Our target was a CarD-like/TRCF RNAP-interacting domain-containing protein from Eubacteriales, possibly just one domain of it, and our starting point was a 68-residue minibinder.

Target sequence: MYQIGDYVVYGGSGVCQVMGVGTPASSACDRRRDYYTLHPLAGTETIYVPVDTRVSMRPVLTRREADALILQLPALSECPVYTKNPQLRSHAYQASFHANDSAELARLLKTIHHKDSDARKAGRQPGKADERFRKRAEELLYEELSVALGIPQDSVPQYIHQKLKAAGRS

Starting design: MSRRRRRRLRRILRRLRRRLARIARRFDEDVDVVERLEISGDRVVLHVIIEFPDGEMVYIELDEPLPE

Here is the predicted structure of the unmutated complex.
């Protein structure tokens, strides 16, 4: 399925590179199963996952798919979560990460950004749980866009702005 | 093991456990986490098994140098 050198998005670990396929180097793994050996780009850990894992795993967006996603950002619907309970809100936000879908992360970011803007207009601070999930979703999305577009991660926000401005969708 | 080396090891272990906690929170299910520490020469490796409710397992290795 995936080959060595491929870039994939694996669950909540973000972008990983496939470093091995088949018999794992670690003796802790079940030797009767084939594994992918993954290295997250943002970390130094090694992940061994069965090739038939149920955990969501997909290729990194192509450049064309990344550009298309960016152009769709203004039209993305929001999915606000209305609860005062931080644990229930956190649980609802986690579903966006479980989907392993860049559009769902973008929807979450848009939703939280709008909520933060409303809070500031009302003289309130953003919620701490919301800020944690906003930061995590942003990290994951911008990491993937960075790889797909071939630009530094710190350049992604400006690229998005310029792309939307040039298309007249800012 | 020298006192200096033991102090470094304790710092590394705290860092590895914080990294593991962040990794474990990334899984959107109630998972069981089993960890085993390996100290080998100039490295510390934390071996982690994440077990999902249906019995599927994912293996993770966190690696840090342990200078003398």
């Amino acid at each position: 399925m995936y080959q060595i050198g491929d870039y994939v998005v694996y669950g909540g670990s973000g972008v990983c590179q496939v470093m091995g396929v088949g018999t794992p180097a670690s003796s802790a793994c079940d030797r009767r199963r084939d594994y992918y050996t993954l290295h997250p780009l943002a970390g130094t850990e090694t992940i061994y996952v069965p090739v038939d894992t149920r955990v969501s795993m997909r290729p990194v967006l192509t450049r064309r798919e990344a550009d298309a996603l960016i152009l769709q950002l203004p039209a993305l619907s929001e999915c606000p979560v209305y609860t005062k309970n931080p644990q229930l809100r956190s649980h609802a936000y986690q579903a966006s990460f479980h989907a392993n879908d860049s559009a769902e992360l973008a929807r979450l970011l848009k939703t939280i950004h709008h909520k933060d803007s409303d809070a500031r207009k009302a003289g309130r601070q953003p919620g701490k749980a919301d800020e944690r999930f906003r930061k995590r979703a942003e990290e994951l999305l911008y990491e993937e866009l960075s790889v797909a577009l071939g630009i530094p991660q710190d350049s992604v926000p400006q690229y998005i702005h310029q792309k939307l401005k040039a298309a007249g969708r800012s | 093991m020298s006192r200096r080396r033991r102090r470094r090891l304790r710092r590394i272990l705290r860092r590895l456990r914080r990294r593991l906690a962040r990794i474990a929170r990334r899984f959107d299910e109630d998972v069981d986490v089993v960890e085993r520490l390996e100290i080998s020469g100039d490295r510390v490796v934390l071996h982690v098994i994440i077990e999902f409710p249906d019995g599927e397992m994912v293996y993770i290795e966190l690696d840090e140098p342990l200078p003398e």

The binder laid its third strand alongside a target strand, with backbone hydrogen bonds from its Tyr59 and Glu61 to the target's Tyr48 and Thr46. Its first helix reached the target's Glu45 and Arg136, while its loop residues Glu29 and Asp54 formed salt bridges with the target's Arg54.

Every structure and effect here comes from computation, with nothing measured. A script chose the edits, and each mutant was built on and compared with the best design so far, which we will call the reference.

## Mutant 1: position 59

The edit p.Tyr59Arg was expected to hurt. In the binder's third strand, the tyrosine had rested against the target's Ala28, Cys29, Tyr35 and Tyr48. A flexible, charged arginine probably suited that largely nonpolar patch badly, although the mutant had no reliable placement to inspect.

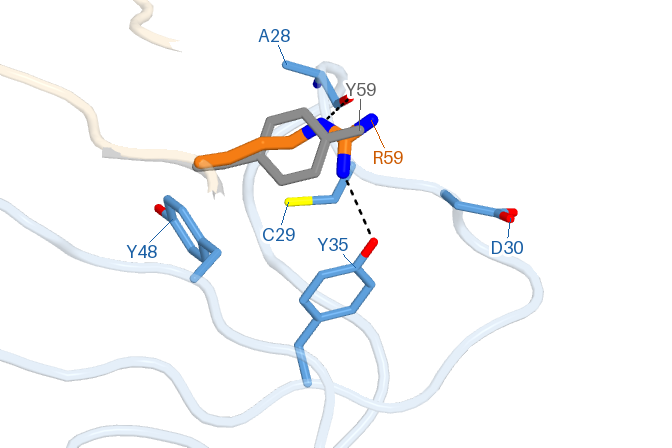
The site of p.Tyr59Arg by target Ala28, Cys29, Tyr35 and Tyr48, with the old side chain gray, the new one orange and target residues blue. Dashes in these pictures mark polar contacts in a single prediction; the text counts only contacts that most of the models share.

## Mutant 2: positions 52 and 61

Combining p.Phe52Trp and p.Glu61Phe gave a poorer predicted binder. Phe52, in the second strand, had touched the target's Val55, and Glu61 had hydrogen-bonded to its Ser26. Added bulk or loss of that bond might have mattered, but the docking was too uncertain to tell.

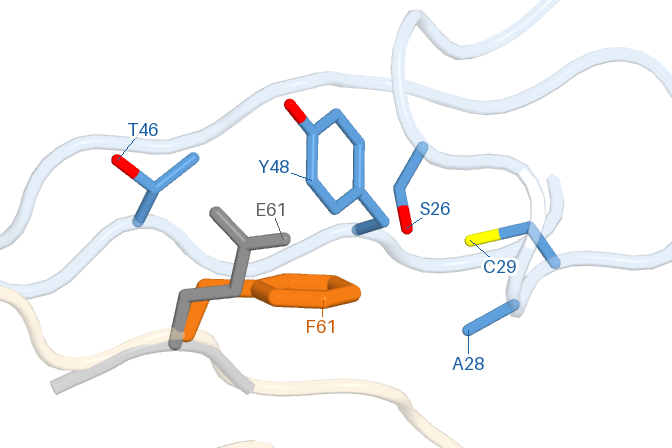
The edit p.Glu61Phe near target Ser26, Thr46 and Tyr48.

## Mutant 3: position 26

In the first helix, p.Arg26Leu was predicted to be harmless. The arginine had sat close to the like-charged target Arg136, whereas leucine lay against the target's Gly12 and Phe97. Removing that apparent repulsion brought no net gain, so the reference stayed.

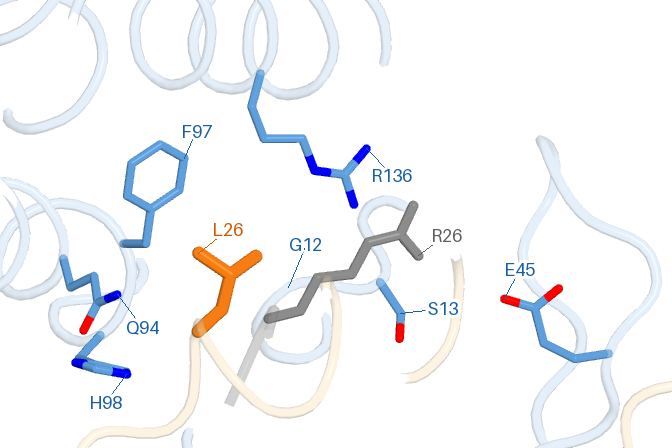
The edit p.Arg26Leu among target Gly12, Phe97, His98 and Arg136.

## Mutant 4: position 56

Predicted affinity hardly moved with p.Glu56Pro. This third-strand glutamate had hydrogen-bonded to the target's Thr53 and the backbone of its Arg54, and proline only grazed them. Those bonds apparently contributed little overall. The edit was not kept.

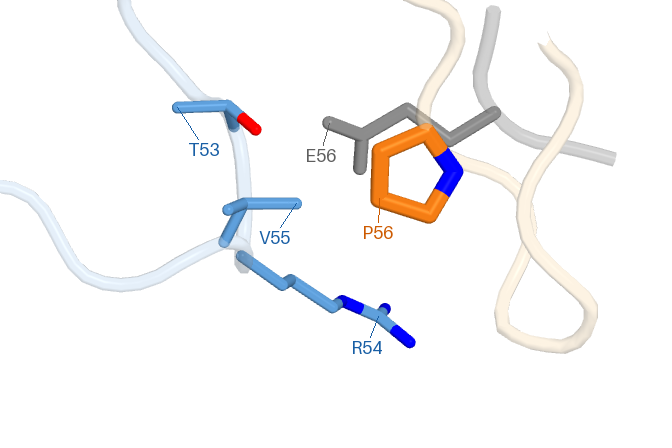
The edit p.Glu56Pro beside target Thr53, Arg54 and Val55.

## Mutant 5: positions 60 and 61

Together, p.Ile60Leu and p.Glu61Ile were predicted to diminish binding. Ile60 had nestled against the target's Glu45 and Ile47, next to the strand pairing at binder Glu61. Reshaping both may have disturbed that fit, but no dependable complex emerged, and neither edit could be singled out.

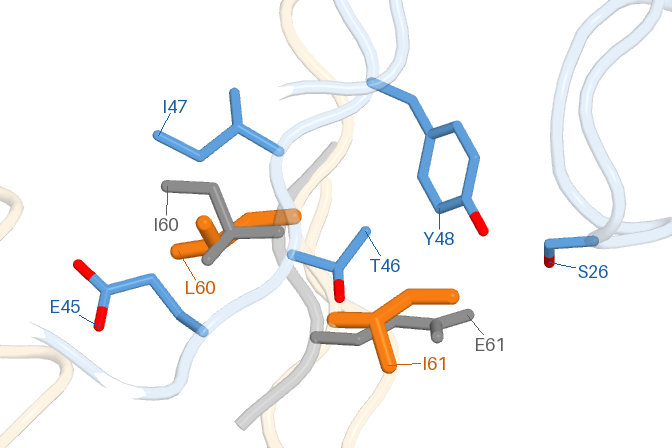
The edits p.Ile60Leu and p.Glu61Ile facing target Glu45, Thr46, Ile47 and Tyr48.

## Mutant 6: positions 27 and 56

The pair p.Phe27Ile and p.Glu56Gln was predicted to be harmful. The binder's loop residue Phe27 had only brushed the target's Tyr10, and its Glu56 had already proved replaceable. With the mutant's position on the target unresolved, the contacts offered no explanation.

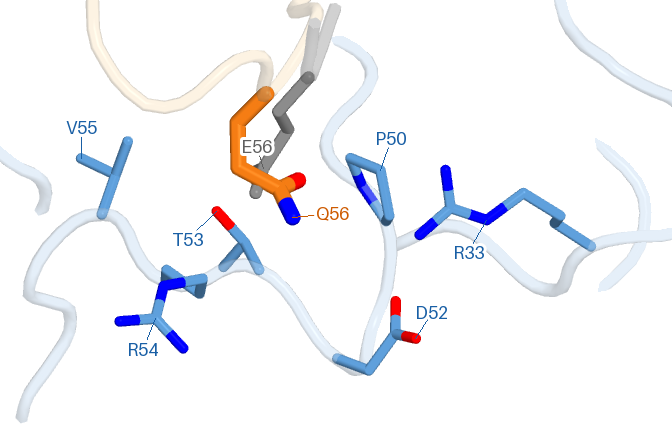
The edit p.Glu56Gln near target Pro50, Thr53 and Arg54.

## Mutant 7: positions 56 and 62

With p.Glu56Tyr and p.Leu62Phe, predicted affinity increased. Tyr56 retained a hydrogen bond to the target's Thr53 and added contact with its Pro50, while Phe62 leaned on target Glu45 as leucine had. The binder's Arg22 also gained a salt bridge to target Glu139. Aromatic rings sit well against proline, a plausible source of the gain, though the edits were not separated. This became the reference.

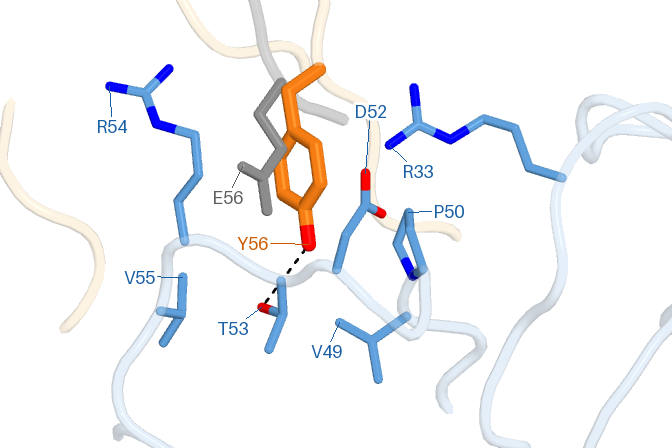
The edit p.Glu56Tyr alongside target Pro50, Asp52 and Thr53.

## Mutant 8: positions 16 and 28

Adding p.Leu16Met and p.Asp28Thr produced a better predicted binder. Helix position 16 had no consistent target contact before or after, and loop position 28 lost its faint touch on target His98. Elsewhere, binder Tyr56 reached target Asp52 and binder Met57 reached target Cys29, so the benefit may have been indirect. Both edits were carried forward.

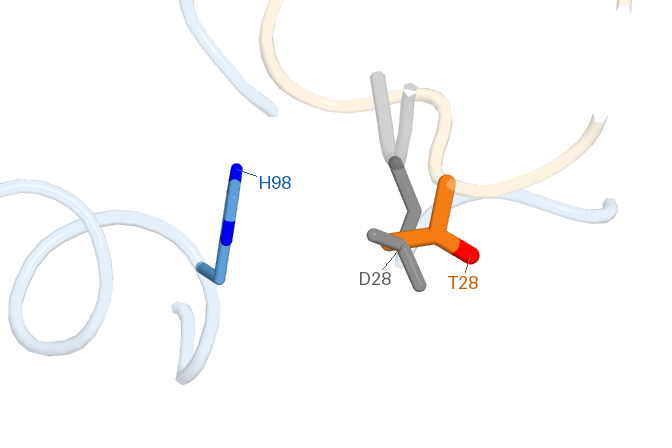
The edit p.Asp28Thr near target His98.

## Mutant 9: positions 57 and 59

Predicted affinity decreased with p.Met57Leu and p.Tyr59Ile. Both third-strand positions kept their backbone hydrogen bonds, but Leu57 no longer touched the target's Cys29, and Ile59 fell short of its Ser26. The shorter side chains probably covered this patch less fully.

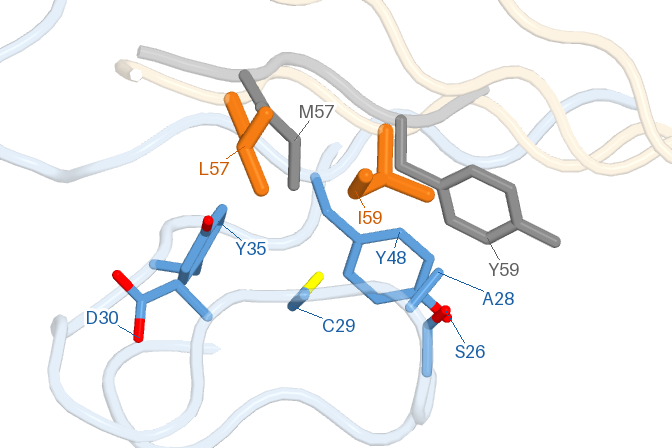
The edits p.Met57Leu and p.Tyr59Ile by target Ser26, Cys29, Tyr35 and Tyr48.

## Mutant 10: position 26

The edit p.Arg26Gly was predicted to boost binding. Arginine had pressed against the target's Gly11, Gly12, Phe97 and His98, and glycine left little contact there. Meanwhile, binder Arg22 regained its salt bridge to target Glu139, absent since mutant 8, and binder Ile23 reached target Ser13. Since leucine had changed little on an earlier reference, shedding bulk may have mattered more than shedding charge, letting the helix settle. Gly26 joined the reference.

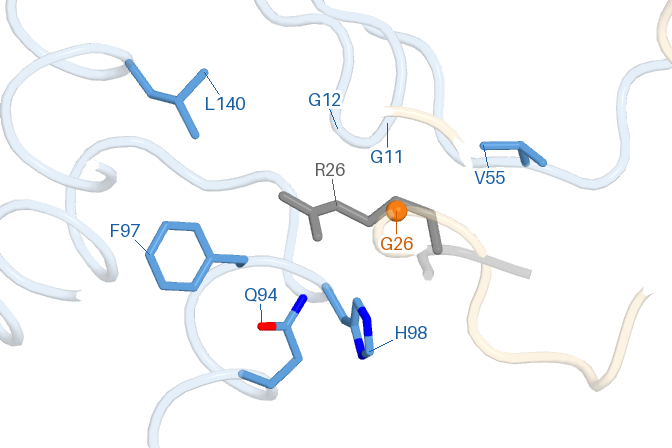
The edit p.Arg26Gly opposite target Gly11, Gly12, Phe97 and His98.

## Mutant 11: positions 29 and 60

Making p.Glu29Phe and p.Ile60Glu together gave a far poorer predicted binder, with no trustworthy placement. The first removed a salt bridge to target Arg54. The second put an acid where isoleucine had met target Glu45 and Ile47, inviting repulsion and a cost for burying charge. Either could have contributed.

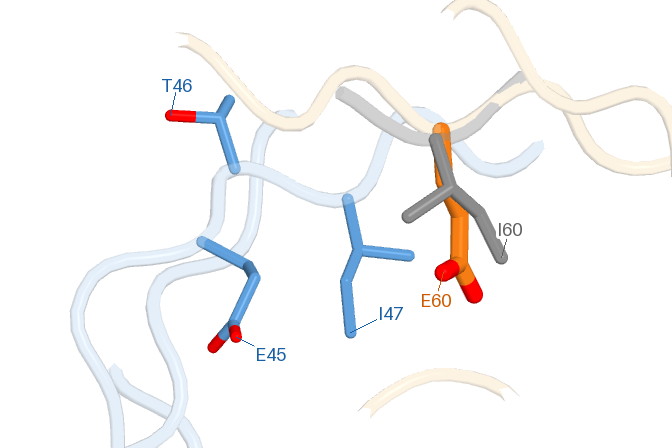
The edit p.Ile60Glu facing target Glu45, Thr46 and Ile47.

## Mutant 12: position 60

On its own, p.Ile60Asn was expected to hurt severely. Asparagine made only glancing contact with the target's Glu45, Thr46 and Ile47, where isoleucine had been well seated. Even an uncharged polar residue fared badly, suggesting that this site depended on nonpolar packing.

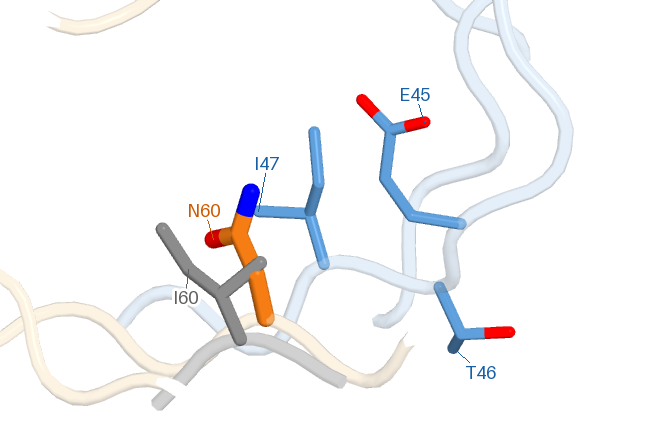
The edit p.Ile60Asn beside target Glu45, Thr46 and Ile47.

## Mutant 13: positions 22 and 27

The combination of p.Arg22Pro and p.Phe27Gln was predicted to be roughly neutral. Proline touched target Gly12, giving up both the salt bridge to target Glu139 and the unfavorable closeness to target Arg136, changes that may have offset each other. Gln27 largely lost phenylalanine's contact with target Val55. Neither edit was adopted.

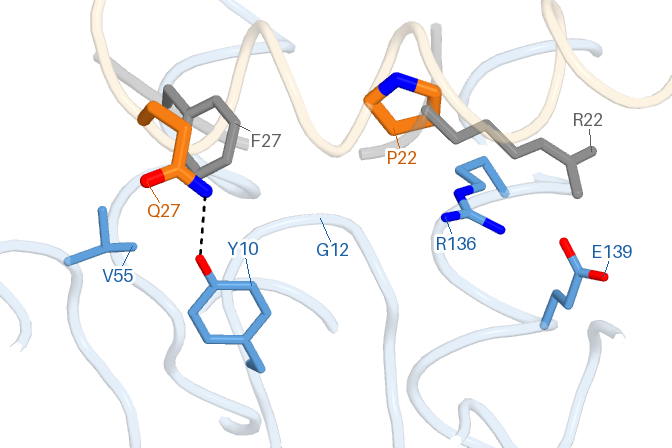
The edits p.Arg22Pro and p.Phe27Gln near target Gly12, Val55, Arg136 and Glu139.

## Mutant 14: positions 19 and 56

The edits p.Arg19Asn and p.Tyr56His were predicted to diminish binding. In the helix, Asn19 could not maintain arginine's salt bridge to target Glu45. His56 still met target Pro50 but lost tyrosine's contacts with target Thr53 and Arg54. Either loss could have accounted for the decline.

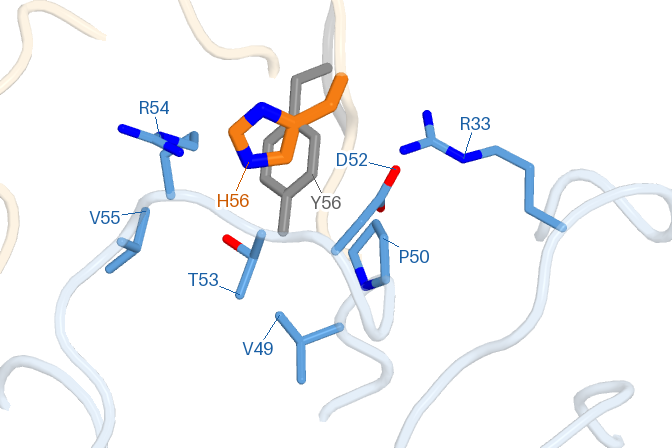
The edit p.Tyr56His by target Pro50, Thr53 and Arg54.

## Mutant 15: positions 60 and 61

Predicted affinity decreased sharply with p.Ile60Pro and p.Glu61Asn. The binder adopted a different pose, with Pro60 against target Thr44 and Asn61 no longer paired with target Thr46. Proline lacks a backbone amide hydrogen and fits poorly in strands, so it may have disrupted the pairing, though it was not tested alone.

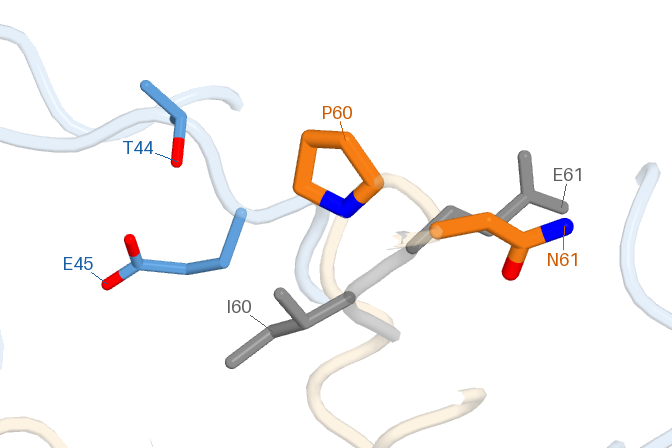
The edits p.Ile60Pro and p.Glu61Asn near target Thr44 and Glu45, with the old binder laid onto the new pose.

## Mutant 16: position 27

Taken alone, p.Phe27Ile was predicted to be harmless. Isoleucine rested on target Val55 just as phenylalanine had, so the ring seemed dispensable. This hinted that Gln56 had been the difficulty in mutant 6, although the reference had changed since. Phe27 stayed.

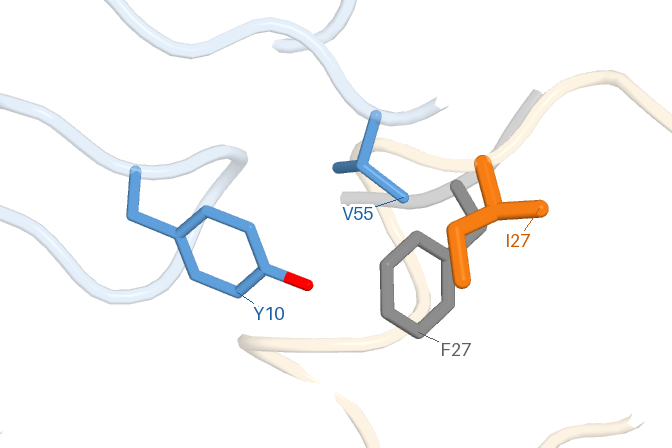
The edit p.Phe27Ile next to target Tyr10 and Val55.

## Mutant 17: position 58

The edit p.Val58Trp left predicted affinity about level. Valine had barely reached the target from the third strand, whereas tryptophan spread over its Tyr10, Ile47, Val49 and Val55 and hydrogen-bonded to its Thr53. Binder Tyr56 lost its own bond to that threonine, so the gains may have been traded away. The reference stood.

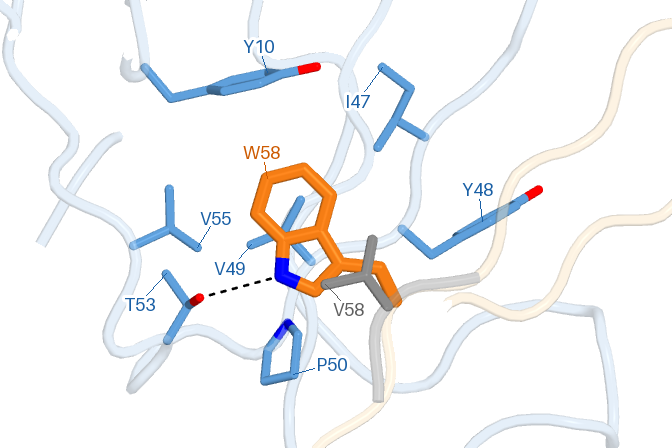
The edit p.Val58Trp among target Tyr10, Ile47, Val49, Thr53 and Val55.

## Mutant 18: position 52

The second-strand edit p.Phe52Leu was predicted to be helpful. Leucine lay against target Arg54, where phenylalanine had touched target Val55. Binder Ile23 now met target Ile47, and binder Tyr56 hydrogen-bonded to the backbone of target Asp52 in place of target Thr53. A smaller side chain may have allowed closer seating, consistent with tryptophan's poor showing in the double mutant 2. This edit was kept.

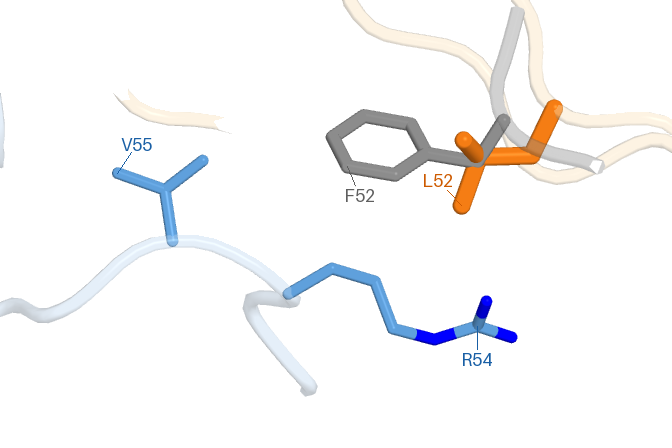
The edit p.Phe52Leu beside target Arg54 and Val55.

## The resulting design

Mutant 18 was the best overall, a far better predicted binder than the start, with a confidently modelled interface. It carried p.Leu16Met, p.Arg26Gly, p.Asp28Thr, p.Phe52Leu, p.Glu56Tyr and p.Leu62Phe.

Final design: MSRRRRRRLRRILRRMRRRLARIARGFTEDVDVVERLEISGDRVVLHVIIELPDGYMVYIEFDEPLPE

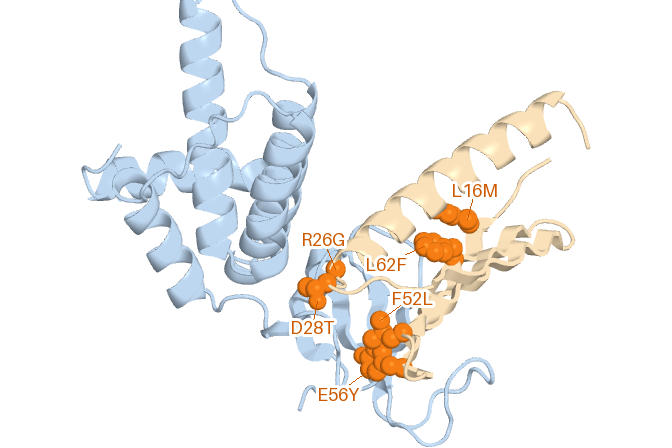
The whole final complex, with the target pale blue, the binder pale orange and side chains that differ from the start as orange spheres.

So what did this target want? The predictions favored a binder strand paired with its Thr46 and Tyr48, carrying isoleucine at 60 against target Ile47 and tyrosine at 59 against target Ala28, Cys29 and Tyr48. They also favored glycine at binder position 26 and leucine at 52, where less bulk seemed to help. Tyr56 over target Pro50, Met57 by target Cys29, Glu61, and Arg19 paired with target Glu45 all looked worth keeping, though their support came from combined edits.

Binder positions 22, 27 and 58 were more forgiving, and extra contacts alone did not guarantee a gain. What the predictions disfavored was arginine at 59 and, above all, a polar or strand-breaking residue at 60.